Q: The target is pyridoxine 5'-phosphate synthase from Hyphomicrobiales: MPAKLSVNLNAIAMLRNRRDLPWPSVTGLGRIALQAGASGLTVHPRPDQRHIRFSDLQPIRDLIDDEFAGAEFNMEGYPNEEFLQLVERHEPEQVTLVPDDPAQATSDHGWDFRENQALLGKVVGRLKKKGFRVSLFADGDPDAEALKIAKETGADRIELYTGPYGGW

The starting nanobody, numbered sequentially along its chain, is: EVQLVESGGGLVQAGGSLRLSCAASGFTVGTHRTYWYRQAPGKEREWVAAITIAGSTNYADSVKGRFTISRDNSKNTVYLQMNSLKPEDTAVYYCNVKDVGGPDGTVQYWGQGTQVTVSS

Folding the sequences together gives this model.
Amino acid sequence: MPAKLSVNLNAIAMLRNRRDLPWPSVTGLGRIALQAGASGLTVHPRPDQRHIRFSDLQPIRDLIDDEFAGAEFNMEGYPNEEFLQLVERHEPEQVTLVPDDPAQATSDHGWDFRENQALLGKVVGRLKKKGFRVSLFADGDPDAEALKIAKETGADRIELYTGPYGGW
Amino acid sequence: EVQLVESGGGLVQAGGSLRLSCAASGFTVGTHRTYWYRQAPGKEREWVAAITIAGSTNYADSVKGRFTISRDNSKNTVYLQMNSLKPEDTAVYYCNVKDVGGPDGTVQYWGQGTQVTVSS
């Protein structure tokens, strides 16, 4: 089974935000990644919009719908109400729930499933009812009880933290 | 099993109107993003319109103001109302849905298509 790649656009959005010009284009780089064979695009819109702006979300959805119908849009974030409303508005194929404080620049650990079982069960239930595929961020070597608890939330996947690019 | 059946195509004079239907089974149209695509002979398939789970609509620039996507949940059907038709709208029109709720990832379902021919 071939591996599927989703390209994260947060870094290019950060560079765009720091320039006086309208480039690099987030959708332009997203198009290049999909043309090169990526299976999807990933964004992590934070409340301060330091990287991905909320206004980037619909253009990315439209790019996929218009030019790359088979590709997936993945949104990552902490499951607060603002993030969940963005998910429900822009309708990614996958939602990846991360435990990080929204003020942090990057995610660097997985969920403590024991401590967050009630929260995750509620959020996963809400998202699954609306037809989203839900992934939970986990440390690279979760024990069997943690995996059982993650499964009991109803999530479709776990994503293992292996490094700064999600592949390490 | 998801099935999509398009109907309503035909021959129409430029400036005319047609209404396409996409009857769905195996899922509820209100719980999935549903799309219209079209493909002219010798050309790549292109997106035309989408209706979102929330009910919002989006259109390709080439059809904005002329085409309207809608749905009727009681009939489990999505429609494409096409007004002010032009010869360049001639194509096979396809209904499409993405099913993302399964464990195997995203699966696309396509109908068989319905021919629209716009004569000058």

A: All structures and binding effects here are predictions, not measurements, and may be mistaken.

Q: The first round changes the binder's Thr31 to Ala and Arg33 to Tyr in CDR1, and Lys98 to His in CDR3. What do the original residues touch?

A: Thr31 grazes target Lys130. Arg33 forms salt bridges with target Asp65 and Glu91, while Lys98 pairs with target Glu93 and hydrogen-bonds to the backbone of Ala69 and Ala71. The variant ranks far lower, with no reliable pose, and is dropped. Removing positive charges from an acidic surface is the likely cost.

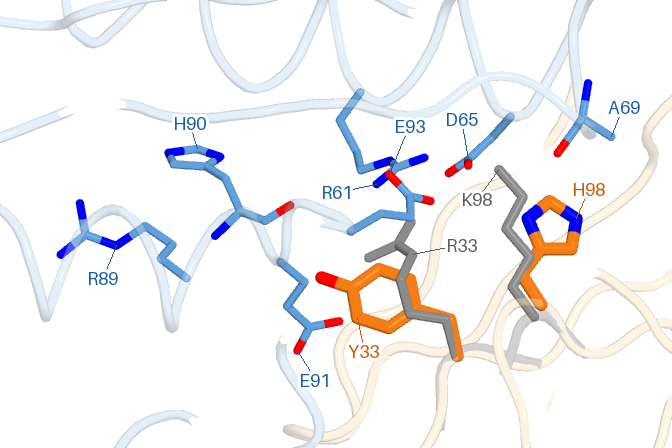
Arg33 to Tyr and Lys98 to His, overlaid on the earlier pose near target Asp65, Glu91 and Glu93, with old side chains gray, new ones orange and target residues blue. Each close-up shows one of several predicted models, with close polar atoms joined by dashes; the text counts only contacts that most of the models share.

Q: What about Thr52 to Ser in CDR2, with Val100 to Ile and Gly105 to Asp in CDR3?

A: Thr52 brushes target Glu91, Val100 rests on target Glu93, and Gly105 skims target Glu72, Arg133 and Arg157. Computed binding goes down, so the starting sequence remains the working design. The pose is too uncertain to show which mutation is responsible.

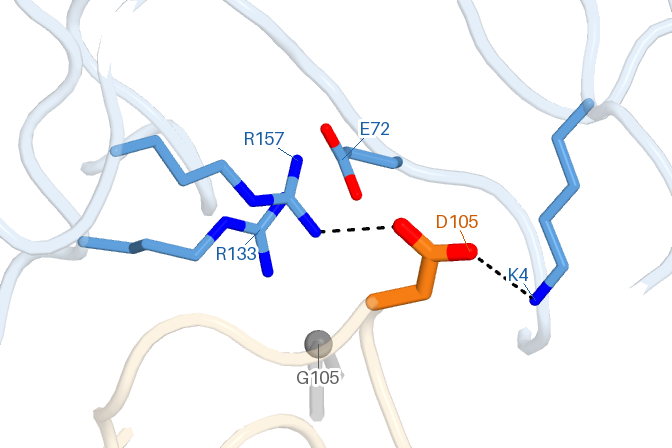
Gly105 to Asp near target Glu72, Arg133 and Arg157.

Q: And His32 to Arg, Asn58 to Arg and Gln108 to Met?

A: His32 has no steady contact, Asn58 in CDR2 just reaches target Gln58, and Gln108 in CDR3 lies against target Ala69. This comes out ahead in the prediction and becomes the working design. Arg58 forms salt bridges with Asp62 and Asp66 on a target helix, Met108 covers target Ala69 and Gly70, and Arg32 grazes target Gly131. The new charge pairs plausibly help, though no mutation is tested alone.

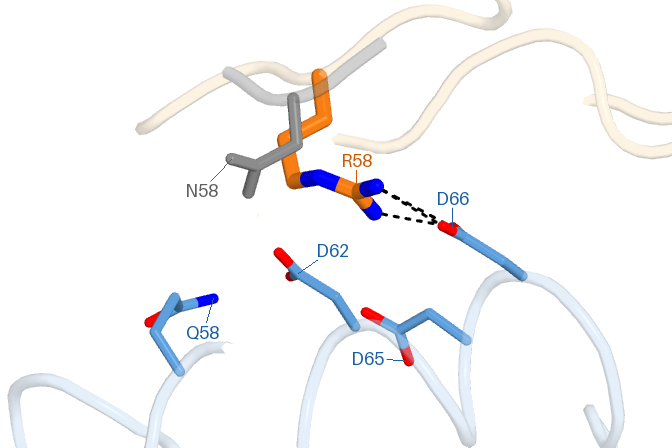
Asn58 to Arg beside target Asp62 and Asp66.

Q: What happens with Arg33 to Met and Arg58 back to Asn?

A: Between them, these arginines pair with target Asp62, Asp65, Asp66 and Glu91. The variant is a much poorer predicted binder and is set aside. No dependable pose emerges, probably because neutral side chains cannot replace those salt bridges.

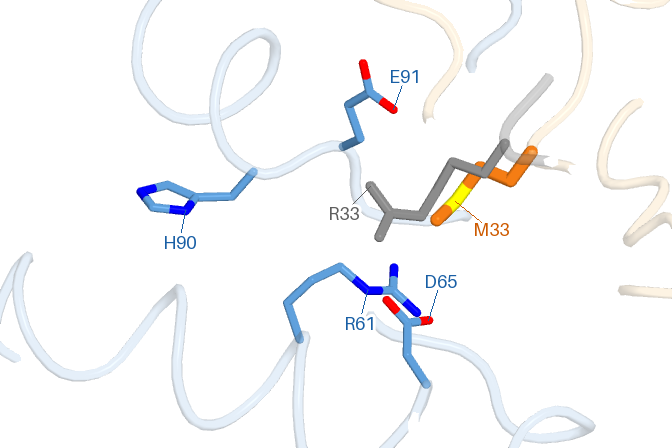
Arg33 to Met near target Arg61, Asp65 and Glu91.

Q: Next come Arg32 to Gly, Arg33 to Glu and Asp104 to Lys.

A: Arg32 skims target Gly131, Arg33 bridges target Asp65 and Glu91, and Asp104 in CDR3 touches target Met1 and bonds through its backbone to Lys4. The combination is predicted to destabilize the complex greatly and is discarded. Its pose is unresolved, but a glutamate between two target acids would probably be repelled.

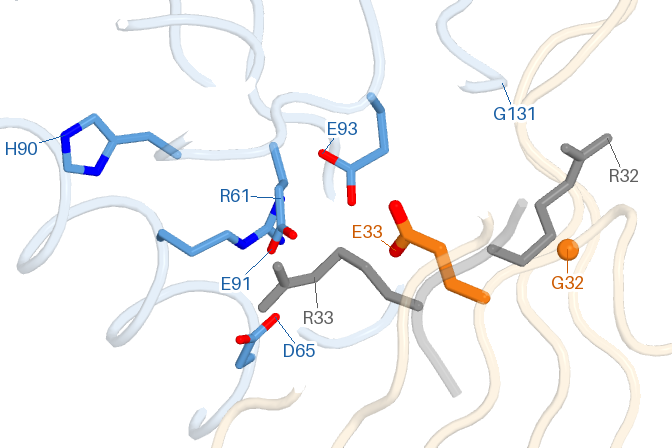
Arg33 to Glu and Arg32 to Gly near target Asp65, Glu91 and Gly131.

Q: How do Thr31 to Glu and Thr52 to Asn fare?

A: Thr31 lightly touches target Lys129, Lys130 and Gly131, and Thr52 brushes target Glu91. The pair ranks lower and is not kept. Glu31 finds no steady partner. Asn52 hydrogen-bonds to target Glu91, but the binder's Ile53 stops packing there and Ala54 loses its backbone bond. The new bond may come at its neighbors' expense.

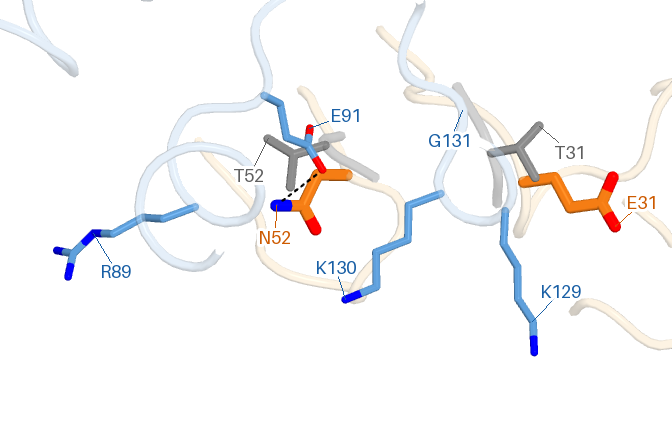
Thr52 to Asn and Thr31 to Glu near target Glu91, Lys129 and Lys130.

Q: And Thr52 to Arg alone?

A: The threonine makes only that glancing contact with target Glu91. Computed binding is essentially unchanged, so Thr52 stays. Arg52 packs against target Glu91 and forms a salt bridge with Asp62. The binder's Arg58 already pairs with that aspartate, so a second partner may add little.

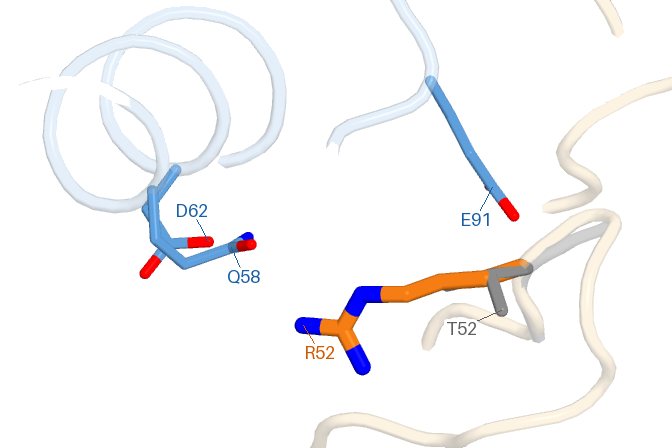
Thr52 to Arg near target Asp62 and Glu91.

Q: What does Val100 to Pro do?

A: Val100 sits against target Glu93 and Arg133. The mutation is predicted to stabilize the complex and joins the working design. Pro100 still contacts target Glu93 and gains a backbone hydrogen bond to Arg133, although the binder's Lys98 no longer packs on target Ala69. Proline restricts the backbone, which may hold CDR3 in a suitable shape.

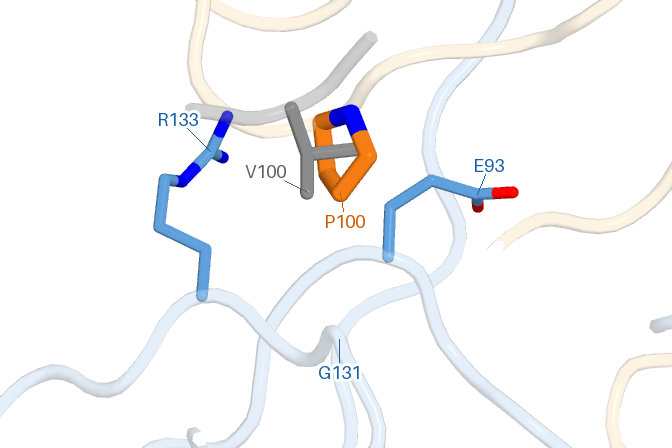
Val100 to Pro beside target Glu93 and Arg133.

Q: What if Pro100 goes to Trp?

A: Proline has the Glu93 contact and the backbone bond to Arg133 on the target. Tryptophan comes out behind in the prediction, so proline stays. Trp100 packs against both residues and hydrogen-bonds to the target backbone at Glu93 and Gly131. However, the bond to Arg133 disappears, and the binder's Lys98 shifts its packing from target Glu93 to Ala69. The extra contacts apparently do not repay the bulk and lost rigidity.

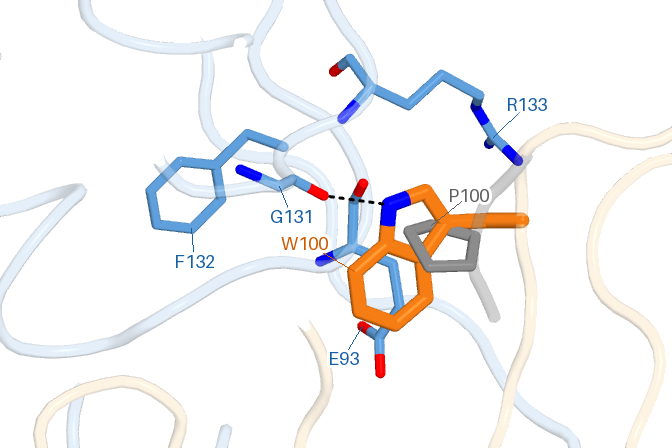
Pro100 to Trp near target Glu93, Gly131 and Arg133.

Q: Now Thr34 to Ser with Thr52 to Ser?

A: Thr34 in CDR1 has no steady target contact, and Thr52 grazes target Glu91. This is a better predicted binder, and both mutations carry forward. Ser52 hydrogen-bonds to target Glu91 while its neighbors keep their bonds, perhaps because it is small. Ser34 still makes no steady contact but could act indirectly. Ser52 also appeared in round two's lower-ranked variant, so its own contribution is uncertain.

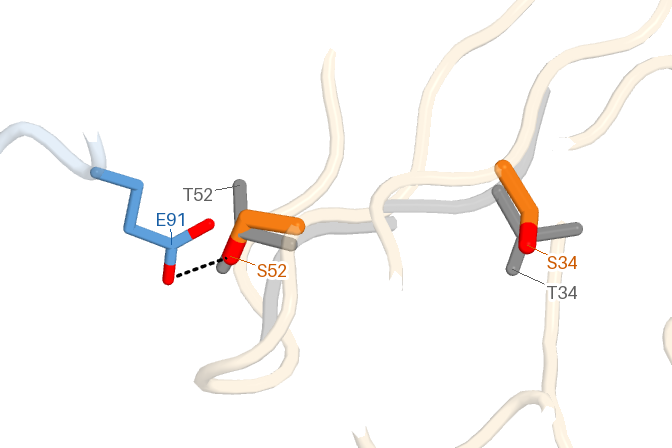
Thr52 to Ser and Thr34 to Ser, shown with target Glu91.

Q: What follows from Ile53 to Pro and Gly105 to Ser?

A: Ile53 in CDR2 packs against target Glu91 and bonds to it through the backbone, while Gly105 skims target Glu72, Arg133 and Arg157. Computed binding drops sharply, and neither is kept. Pro53 merely grazes target Lys130, and Ser105 target Lys4. Despite some gains elsewhere, the binder's Thr106 loses its hold on target Glu72. Proline has no backbone NH to donate, a plausible part of the loss.

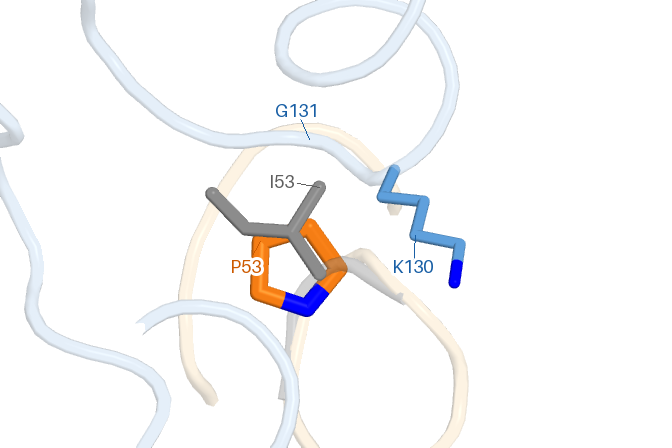
Ile53 to Pro near target Lys130 and Gly131, with the old binder overlaid on the new pose.

Q: And Tyr35 to Asn, in CDR1?

A: Tyr35 lies against target Asp65 and hydrogen-bonds to it. The variant ranks lower, so tyrosine remains. Asn35 makes no steady contact and is probably too short. A bond gained between the binder's Tyr37 and the backbone of target Asp65 does not appear to compensate.

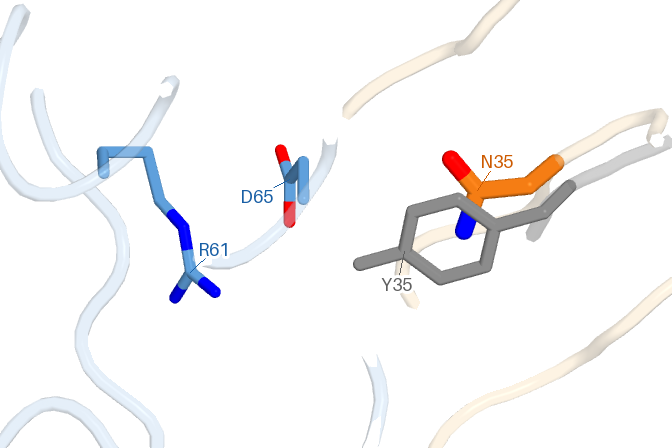
Tyr35 to Asn near target Arg61 and Asp65.

Q: How about Arg58 to Lys with Pro100 to Ile?

A: Arg58 packs against target Asp62 and pairs with both it and Asp66. Pro100 meets target Glu93 and Arg133. The variant falls far behind in the prediction and is dropped. Lys58 keeps both salt bridges but loses the packing, and Ile100 keeps the backbone bond to target Arg133. Such similar contacts do not explain so large a fall.

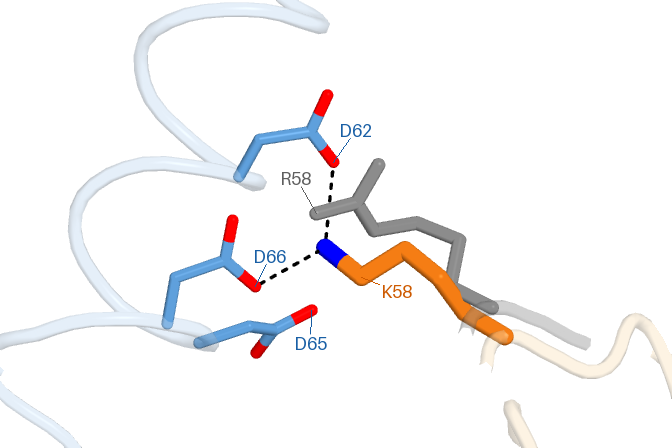
Arg58 to Lys beside target Asp62 and Asp66.

Q: What about Arg33 to Ser, Pro100 to Tyr and Thr106 to Val?

A: Arg33 pairs with target Asp65 and Glu91, and Pro100 contacts target Glu93 and Arg133. Thr106 in CDR3 bonds to target Glu72 through both backbone and side chain. This is a far poorer predicted binder, without a trustworthy pose, and the working design stands. Losing arginine's charge and threonine's hydroxyl could both matter.

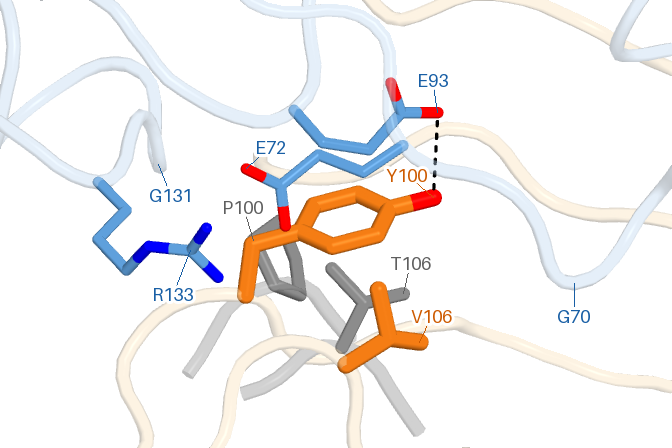
Thr106 to Val and Pro100 to Tyr near target Glu72, Glu93 and Arg133.

Q: And Arg33 to Leu, Ile53 to Leu and Asp104 to Tyr?

A: Arg33 has its salt bridges, Ile53 holds target Glu91, and Asp104 makes a backbone bond to target Lys4. The set is predicted to destabilize the complex severely and is not adopted. Leu53 and Tyr104 preserve the old contacts, and Tyr104 adds packing on target Met1. Leu33 only brushes target Asp65 and Glu91, making the lost salt bridges the likeliest cause.

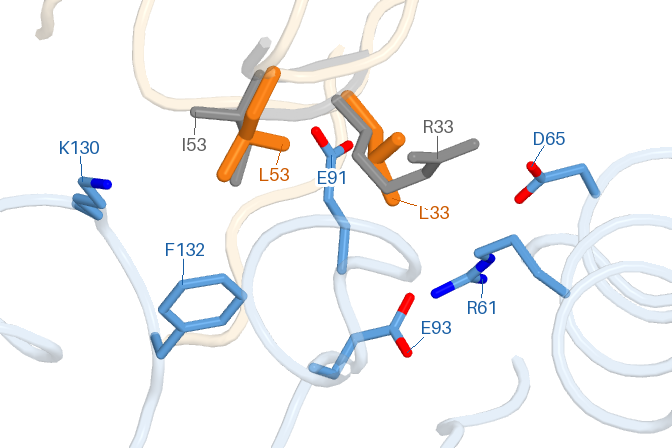
Arg33 to Leu and Ile53 to Leu near target Asp65 and Glu91.

Q: Which design is best overall?

A: The one from round ten, carrying Arg32, Ser34, Ser52, Arg58, Pro100 and Met108. It ranks far higher than the start, with moderate confidence in its predicted interface. Its sequence is: EVQLVESGGGLVQAGGSLRLSCAASGFTVGTRRSYWYRQAPGKEREWVAAISIAGSTRYADSVKGRFTISRDNSKNTVYLQMNSLKPEDTAVYYCNVKDPGGPDGTVMYWGQGTQVTVSS

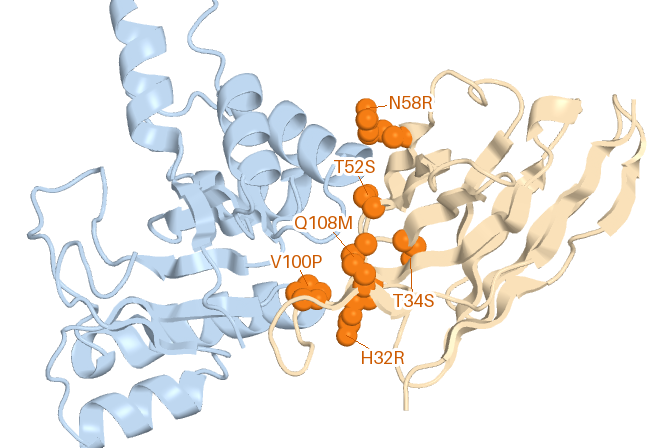
The whole final complex, with the target pale blue, the binder pale orange and side chains that differ from the start as orange spheres.

Q: What does this target want from a binder?

A: The predictions favor positive side chains matched to its acids: Arg33 for target Asp65 and Glu91, Arg58 for target Asp62 and Asp66, and Lys98 for target Glu93. Every variant lacking Arg33 ranks far lower, although each carries other mutations too.

Around these charges, they favor Tyr35's reach to target Asp65, a small Ser52 beside backbone bonds from binder residues 53 and 54 to target Glu91, and Thr106's hydroxyl at target Glu72. Compact, rigid Pro100 suits target Glu93 and Arg133, while Met108 covers target Ala69 and Gly70.

They argue against neutral or acidic residues at binder position 33, a short side chain at 35, tryptophan at 100 and probably proline at 53. An added salt bridge or hydrogen bond does not guarantee better computed binding, especially when it duplicates or displaces an existing one.